# Recognition of an archaeal DUF3368 protein by a nanobody

The target was the DUF3368 domain-containing protein of a Candidatus Woesearchaeota archaeon.

Target sequence: MAKVVVVNSSPIIAFGKIGRLEILSKLFSNIHISEQVYKEIIFKPNYAETIAVKKAVEEDNWVKVHKSREVTNLLGVGESSSLGLALKLKQPLIIDDKKAVFIANTLGIECHGTLYVILLALKKKIIMNKKEAIDVVNHLISNKLYLSSDVLSEFYAMLEKIKV

Starting nanobody, numbered sequentially along its chain: QVQLVESGGGLVQAGASLRLSCAASGSTITSRPTVMGWYRQAPGKQRELVAAINIGNGITNYADSVKGRFTISRDRAKNMVYLQMNSLKPEDTAVYYCNFLRLVDGELLESWGQGTQVTVSS

Folding the sequences together gives this model.
Amino acid sequence: MAKVVVVNSSPIIAFGKIGRLEILSKLFSNIHISEQVYKEIIFKPNYAETIAVKKAVEEDNWVKVHKSREVTNLLGVGESSSLGLALKLKQPLIIDDKKAVFIANTLGIECHGTLYVILLALKKKIIMNKKEAIDVVNHLISNKLYLSSDVLSEFYAMLEKIKV
Amino acid sequence: QVQLVESGGGLVQAGASLRLSCAASGSTITSRPTVMGWYRQAPGKQRELVAAINIGNGITNYADSVKGRFTISRDRAKNMVYLQMNSLKPEDTAVYYCNFLRLVDGELLESWGQGTQVTVSS
Repeated sequence: MAKVVVVNSSPIIAFGKIGRLEILSKLFSNIHISEQVYKEIIFKPNYAETIAVKKAVEEDNWVKVHKSREVTNLLGVGESSSLGLALKLKQPLIIDDKKAVFIANTLGIECHGTLYVILLALKKKIIMNKKEAIDVVNHLISNKLYLSSDVLSEFYAMLEKIKV
Repeated sequence: QVQLVESGGGLVQAGASLRLSCAASGSTITSRPTVMGWYRQAPGKQRELVAAINIGNGITNYADSVKGRFTISRDRAKNMVYLQMNSLKPEDTAVYYCNFLRLVDGELLESWGQGTQVTVSS
């Protein structure tokens, strides 16, 4: 089943950096980002992730950019506008910031981190096996995706439970 | 519409404890989705999360720097949120602000208190 999601800058940049942005397009029929998130991404011209995301927005049209309010001063600009967009569209949010996840969950907004996307891709056979899933996570970490020990431990526990 | 008043700040020695209180009035703590919490700002630094609590179910979130030393709690009957700060360090010196965030009809309502100074000397 195709799924519509709002994505914050960290997850989309992370997949862009490792050249695996297609994981998002294969999992979700529509990806929505705020204007603030898009501006953050394209602020760094000539980076591989910038080029990949611009192509997805401007040429391939599977990433949609929306005006959105920064709905709280508790979060950074990207997180606050992504939360605002998820509220407006009534769609799940993909976001890694722990404070944003806590607030979203408290407010009843379905949200997940980048590593959840990898687990979902494995379940949907977009990522073919557990070795590939681990390789993707390792590539994300080596490309500066910050993951706490708790998040990483949860990923490996859930990975072990998946039957592929 | 929600007014927040912090109290309990002061000057203490390293290793001491303080308890901050935040009294909420107006449209108060209810069953609606509500986050309350404590943020702090040291001179020349950005405001940062210290602790937050889901008013409905009591689930908490803490900054790594205070985990194990600080405890956030709520008293729904008194419309109060507390921050118990133990084993205080000079690095904890800041203005501490109470924050309120509630979802009402698809809109986020946010309020801040005026702040209370906490100073921890060596």

Every statement about binding rests on a prediction, with structures and outcomes alike computed rather than measured.

## 1. Leu103→Lys and Gly106→Asp

Once Leu103→Lys and Gly106→Asp were made in the binder's CDR3, binding was expected to increase over the starting nanobody. Lys103 lay against target Leu87 and Leu107 as leucine had, a role its long hydrocarbon stem can fill. Gly106 had made no lasting contact, whereas Asp106 grazed target Leu87 and Lys90. Attraction to that lysine may have helped, but neither mutation could be credited alone. This design became the reference, the basis for further mutation and comparison.

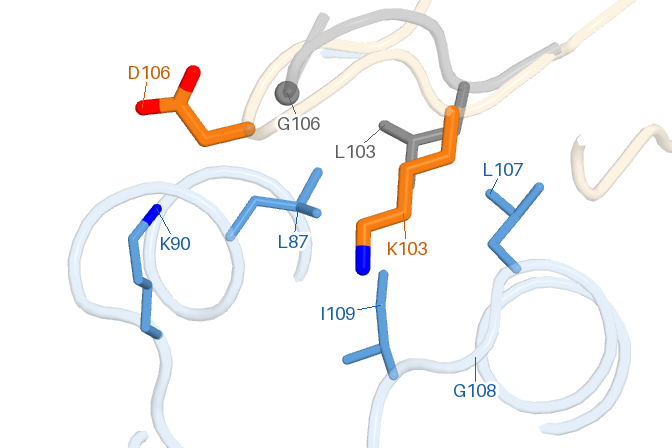
Leu103→Lys and Gly106→Asp, with old side chains gray, new ones orange, and target Leu87, Lys90, Leu107, Gly108 and Ile109 blue. The close-ups each come from a single predicted structure, whose polar contacts are dashed; the text follows the consensus of the predictions, so the two can differ.

## 2. Ile59→Arg and Asn99→Val

With Ile59→Arg in CDR2 and Asn99→Val in CDR3, the binder was predicted to outbind the reference. Binder residue 59 only brushed target Phe102 in either form. Val99 took over the asparagine's contact with target Leu74, plausibly giving that leucine a better partner than a polar amide, although the pairing left the credit uncertain. Elsewhere, binder Glu110 gained packing and a hydrogen bond with target Asn73, and binder Lys67 came near the similarly charged target Lys98. Both mutations were carried forward.

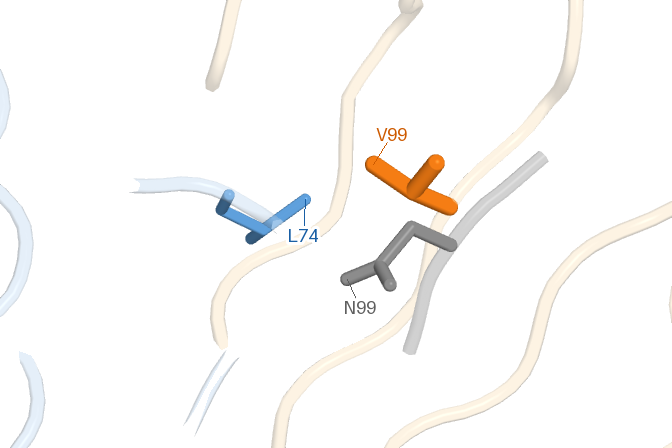
Asn99→Val beside target Leu74.

## 3. Arg59→Lys and Arg102→Asn

For Arg59→Lys with Arg102→Asn, the predicted change in binding was essentially none. Before and after, binder residue 59 skimmed target Phe102 and binder residue 102 skimmed target Leu107. Such marginal contacts probably made little use of either arginine's particular shape. The reference was kept.

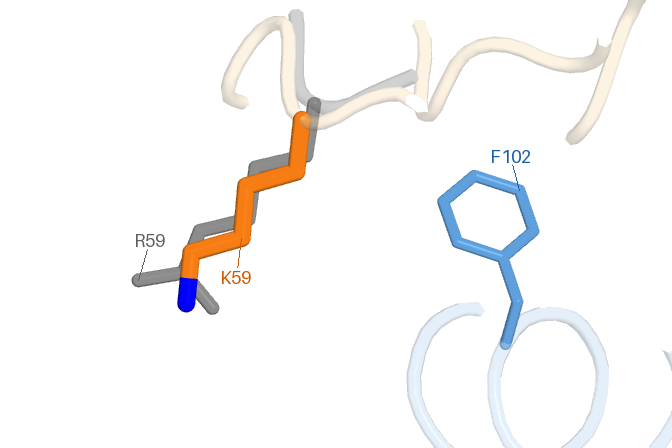
Arg59→Lys beside target Phe102.

## 4. Pro33→Asn and Val99→Ile

The computed outcome of Pro33→Asn in CDR1 with Val99→Ile was a loss in target engagement. Asn33 still met target Leu107, and Ile99 still met target Leu74. Target Asn73 gained packing and a hydrogen bond from binder Arg47 but lost its packing with binder Glu110, while binder Lys103 reached target Ile109. A polar amide beside leucine or extra bulk at position 99 could have been responsible, but the contacts did not settle the matter. Neither mutation was retained.

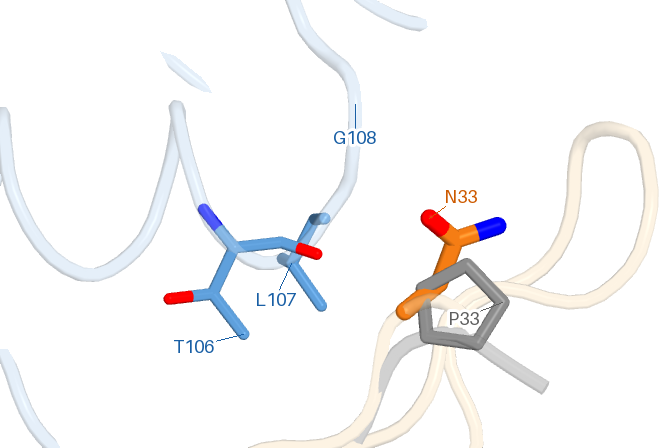
Pro33→Asn with target Thr106, Leu107 and Gly108.

## 5. Lys103→Arg

The Lys103→Arg variant was expected to bind the target more tightly than the reference. Arginine preserved the contacts with target Leu87 and Leu107 and added hydrogen bonds to the backbone of target Leu107 and Gly108, where a helix gave way to a loop. Carbonyl groups at a helix end often lack partners, and arginine's broad guanidinium group is well shaped to bridge them. This probably explained the gain, and the design became the reference.

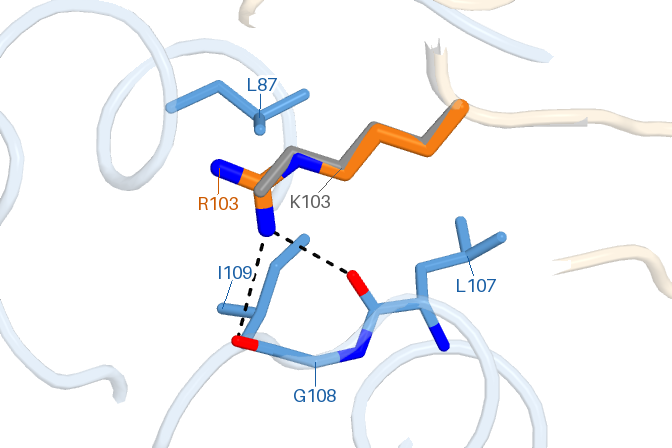
Lys103→Arg with target Leu87, Leu107, Gly108 and Ile109.

## 6. Leu101→His

Once Leu101→His was introduced in CDR3, binding was expected to fall far below that of the reference. Leucine had nestled against target Thr72, Leu74 and Leu107. Histidine stayed against Leu74 and hydrogen-bonded to Thr72, but no longer reached Leu107. Binder Asp106 also lost the salt bridge it made to target Lys90 in the reference, and binder Leu108 parted from target Leu87. The new hydrogen bond seemed poor compensation for disturbing a largely nonpolar site, and leucine stayed.

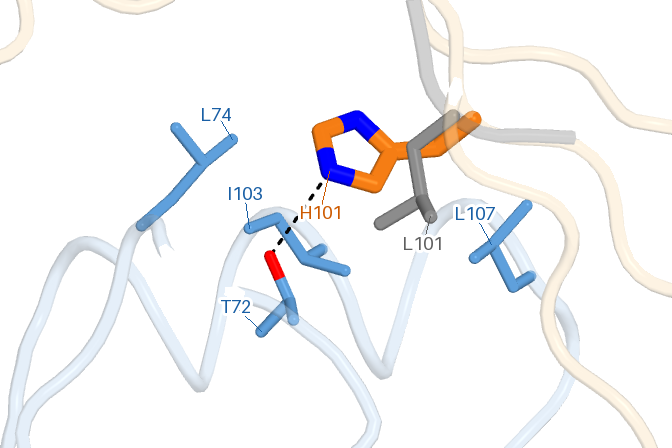
Leu101→His among target Thr72, Leu74, Ile103 and Leu107.

## 7. Glu110→Ser

With Glu110→Ser in CDR3, the binder was predicted to underperform the reference by a wide margin. Serine still hydrogen-bonded to target Thr72 and Asn73, but lacked glutamate's packing against Asn73 and its bond to that residue's backbone. The binder shifted, its Val35 and Leu49 gaining nonpolar contacts while its Pro33 left target Leu107 and its Asn54 left target Thr106. Glutamate's reach to the loop backbone may therefore have steadied the whole arrangement. The mutation was discarded.

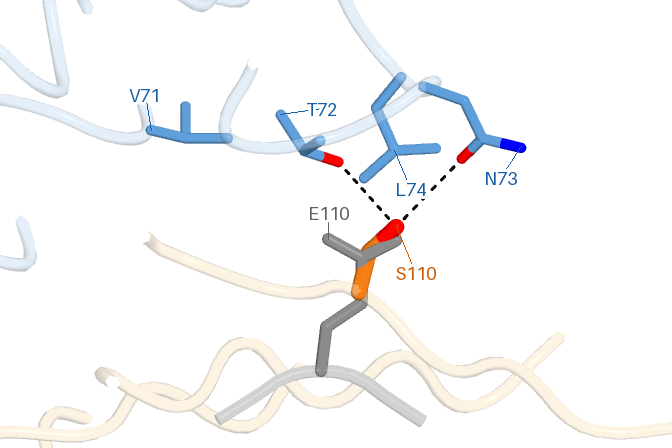
Glu110→Ser with target Val71, Thr72, Asn73 and Leu74.

## 8. Pro33→Leu

For Pro33→Leu, the modelled change in binding was negligible. Leucine rested against target Leu107 just as proline had, suggesting that another nonpolar side chain could stand in for the ring. The reference retained proline.

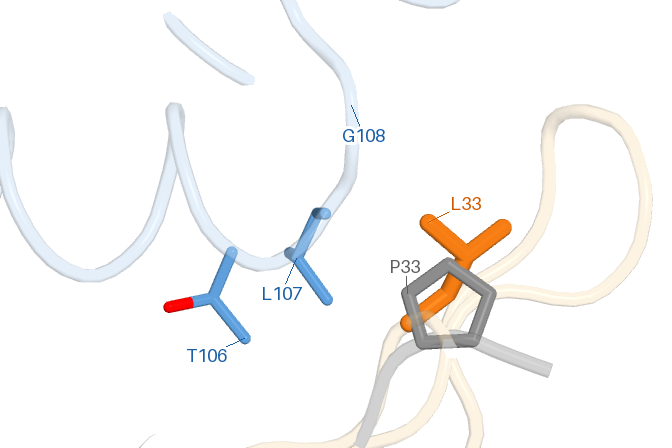
Pro33→Leu with target Thr106, Leu107 and Gly108.

## 9. Arg103→Tyr and Leu108→Ile

The predicted result of Arg103→Tyr with Leu108→Ile was poorer engagement of the target. Tyr103 remained against target Leu87 and Leu107 but gave up the backbone hydrogen bonds at the helix end. Ile108 kept leucine's contacts with target Val71, Leu87 and Leu107, and binder Val35 gained one with target Phe102. The missing bonds offered the simplest explanation, though altered branching at binder position 108 could have contributed. The reference stood.

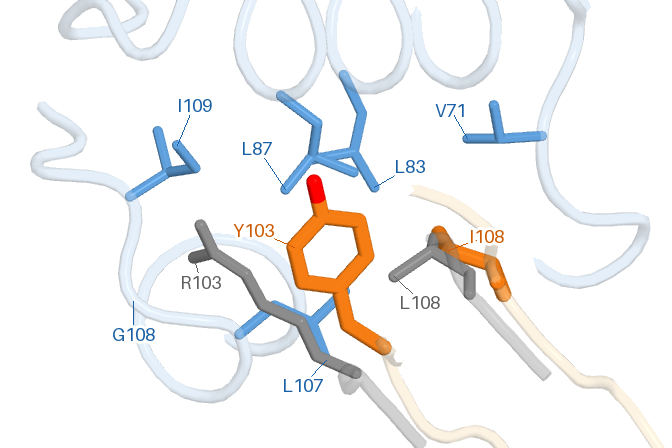
Arg103→Tyr and Leu108→Ile with target Val71, Leu83, Leu87, Leu107, Gly108 and Ile109.

## 10. Val99→Ile and Asp106→Tyr

The design carrying Val99→Ile and Asp106→Tyr was expected to bind more weakly than the reference. Tyrosine lay along target Lys90 but could not reproduce aspartate's salt bridge, and binder Glu107 lost its own bridge to target Arg69. Ile99 kept contact with target Leu74, which lost binder Tyr39 and Leu101 as neighbours and gained binder Leu49. Both lost charge pairing and crowding were plausible causes. Ile99 had also accompanied a loss in design 4, but was isolated in neither case. Both mutations were dropped.

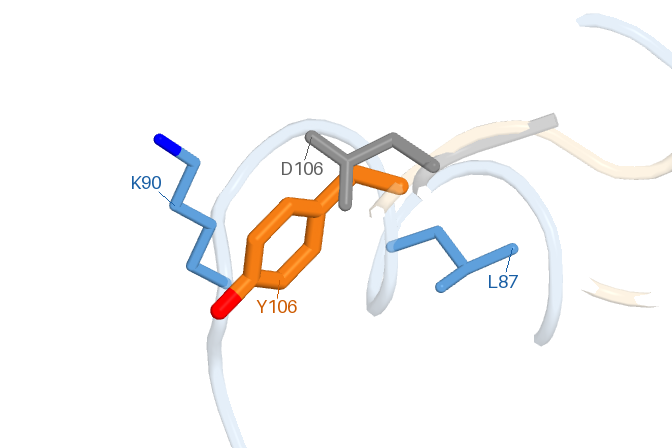
Asp106→Tyr with target Leu87 and Lys90.

## 11. Asn61→Trp

Once Asn61→Trp was made in CDR2, binding was expected to stay about level with the reference. Tryptophan kept the contact with target Phe102 and extended to target Lys99, while binder Trp112 lost touch with target Asn73. The larger surface apparently brought no net advantage, and Asn61 remained.

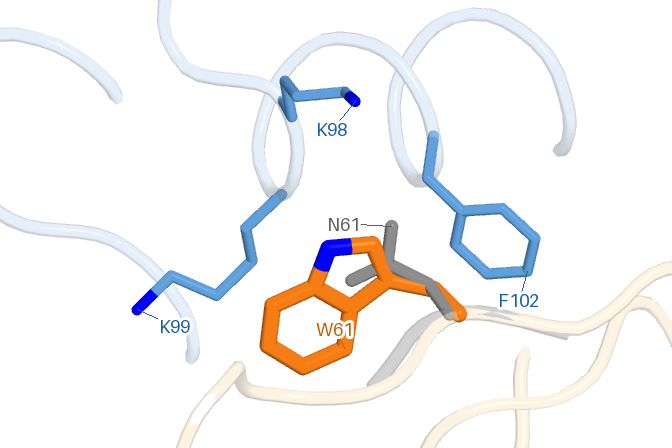
Asn61→Trp with target Lys98, Lys99 and Phe102.

## 12. Arg59→Ile and Arg103→Ile

With Arg59→Ile and Arg103→Ile in place, predicted binding fell short of the reference. Binder residue 59 still only grazed target Phe102. The binder's Ile103 touched target Leu87, Leu107 and additionally Ile109, but its side chain could not hydrogen-bond to the backbone. Nearby packing was reshuffled, with target Leu107 gaining binder Val35 and losing binder Pro33 and Leu108. As in design 9, nonpolar contact seemed unable to replace the bonds made by Arg103, though the accompanying mutation may have shared the blame. Neither was adopted.

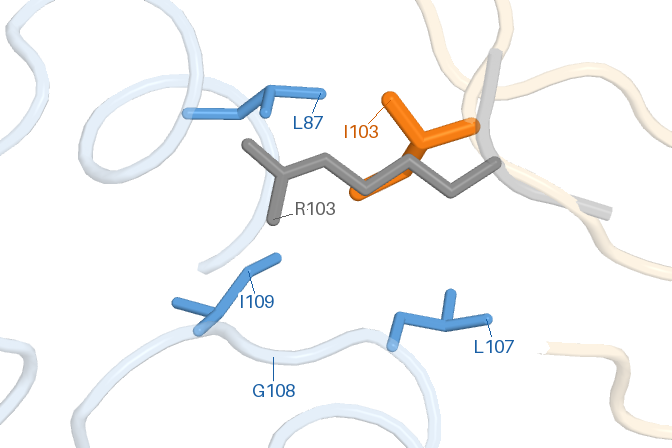
Arg103→Ile with target Leu87, Leu107, Gly108 and Ile109.

## 13. Val35→Thr and Thr60→Tyr

For Val35→Thr in CDR1 with Thr60→Tyr in CDR2, the computed change in binding was a large decrease. Binder residue 35 exchanged packing against target Thr106 for a hydrogen bond, and binder Asn54 moved its own bond to that threonine's backbone. Binder residue 60 scarcely met target Phe102 in either form. Binder Leu101 lost target Thr72, and binder Asp106 lost its bridge to target Lys90. The hydroxyl at position 35 may have upset the local bonding, or tyrosine may have strained CDR2. The reference was unchanged.

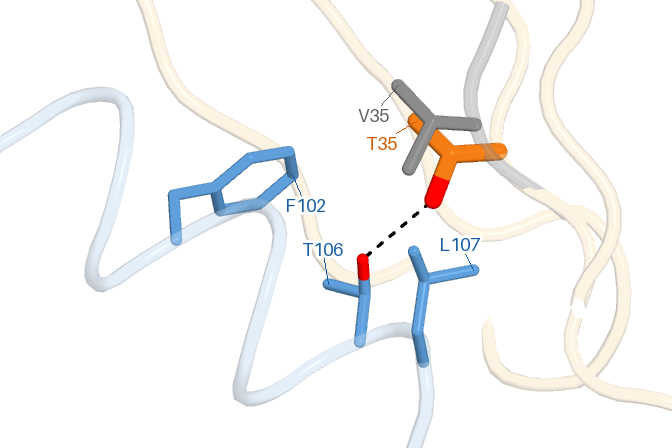
Val35→Thr with target Phe102, Thr106 and Leu107.

## 14. Pro33→Thr and Glu110→Val

The modelled outcome of Pro33→Thr with Glu110→Val was a severe loss of engagement. Thr33 lost proline's steady contact with target Leu107, and Val110 touched target Thr72 without any of glutamate's hydrogen bonds. The binder shifted, its Val35 and Leu49 gaining the same contacts as in design 7, while its Val99 left target Leu74 and its Asn54 lost the bond to target Thr106. The resemblance pointed to the missing glutamate, without excluding an effect of Thr33. The design was set aside.

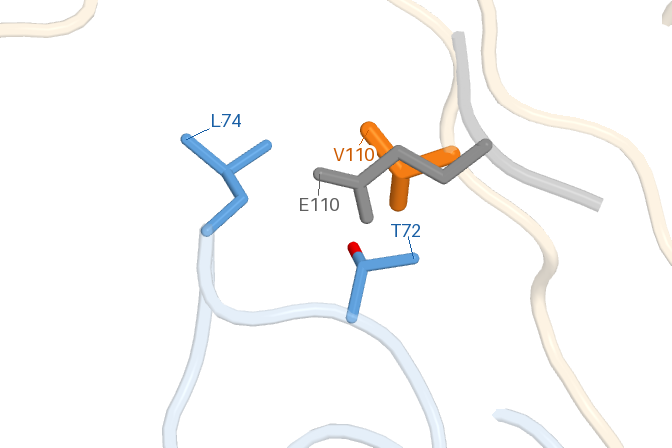
Glu110→Val with target Thr72 and Leu74, the old binder superimposed on the new pose.

## 15. Thr34→Lys and Ile53→Val

The variant with Thr34→Lys in CDR1 and Ile53→Val in CDR2 was expected to bind far more weakly than the reference. Thr34 had brushed target Thr106, and lysine brushed target Leu107 as well. Binder residue 53 stayed at the fringe of target Phe102. The salt bridge from binder Asp106 to target Lys90 disappeared, but the contacts did not explain so large a decline. Neither mutation was kept.

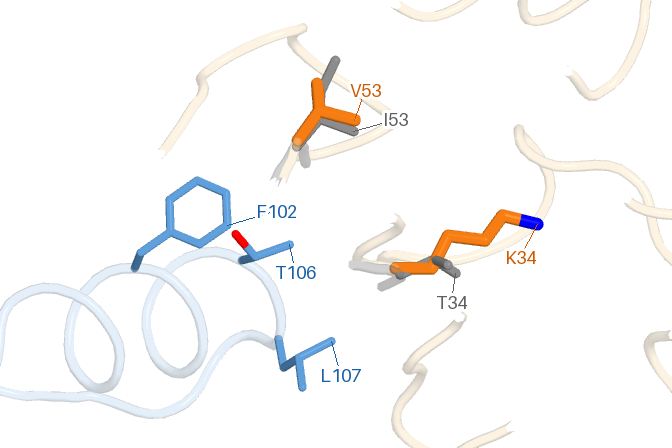
Thr34→Lys and Ile53→Val with target Phe102, Thr106 and Leu107.

## 16. Leu101→Phe

Once Leu101→Phe was introduced, binding was expected to drop steeply relative to the reference. On the target, phenylalanine kept Leu74 and reached Ile103 but gave up Thr72 and Leu107. Binder Pro33 also left target Leu107, binder Asn54 lost its bond to target Thr106, and binder Asp106 lost its salt bridge. Together with the histidine result, this suggested that a flat ring fitted poorly here, whatever its polarity. Leucine was retained.

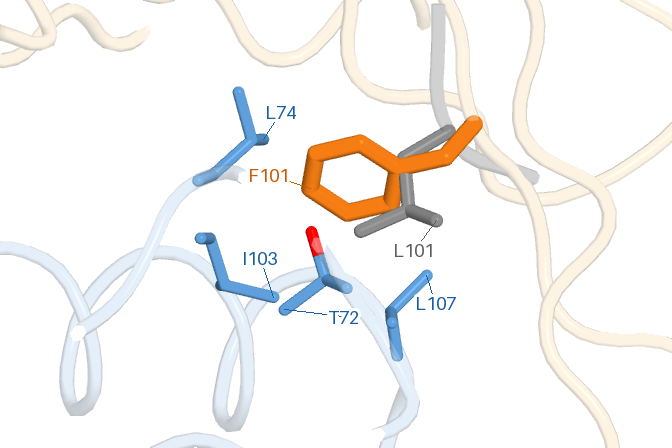
Leu101→Phe among target Thr72, Leu74, Ile103 and Leu107.

## The resulting nanobody

Design 5 was the best overall. It combined Ile59→Arg, Asn99→Val, Leu103→Arg and Gly106→Asp, and was predicted to bind far better than the starting nanobody, through a confidently modelled interface.

Final sequence: QVQLVESGGGLVQAGASLRLSCAASGSTITSRPTVMGWYRQAPGKQRELVAAINIGNGRTNYADSVKGRFTISRDRAKNMVYLQMNSLKPEDTAVYYCVFLRRVDDELLESWGQGTQVTVSS

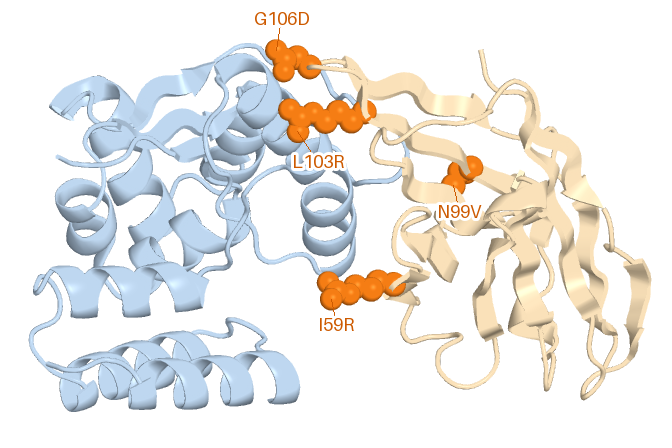
The final complex, with the target pale blue, the binder pale orange and side chains differing from the start as orange spheres.

## What the target asked of a binder

The predictions favored aliphatic side chains fitted to the target's leucines. Binder Val99 and Leu101 covered target Leu74 with help from framework Tyr39 and Trp112, while binder Leu108 lay across target Val71, Leu87 and Leu107. Along the target helix bearing Phe102, Thr106 and Leu107, binder Pro33, Val35 and Ala52 supplied compact nonpolar surfaces, and binder Asn54 a hydrogen bond.

Around this patch they favored polar groups with the reach to engage the target's backbone. Single mutations supported binder Arg103 at the helix end and binder Glu110 at the target's Thr72–Asn73 loop. The acidic binder residues Asp106 and Glu107 paired with target Lys90 and Arg69, although their separate worth was not established.

The clearest changes to avoid in the binder were an aromatic ring at position 101 and a short side chain at 110. Paired mutations also cautioned, less directly, against removing Arg103 or Asp106, enlarging Val99, or altering positions 34 and 53 or 35 and 60 together. Leucine at 33, tryptophan at 61, and lysine at 59 with asparagine at 102 were tolerated, but brought no predicted gain.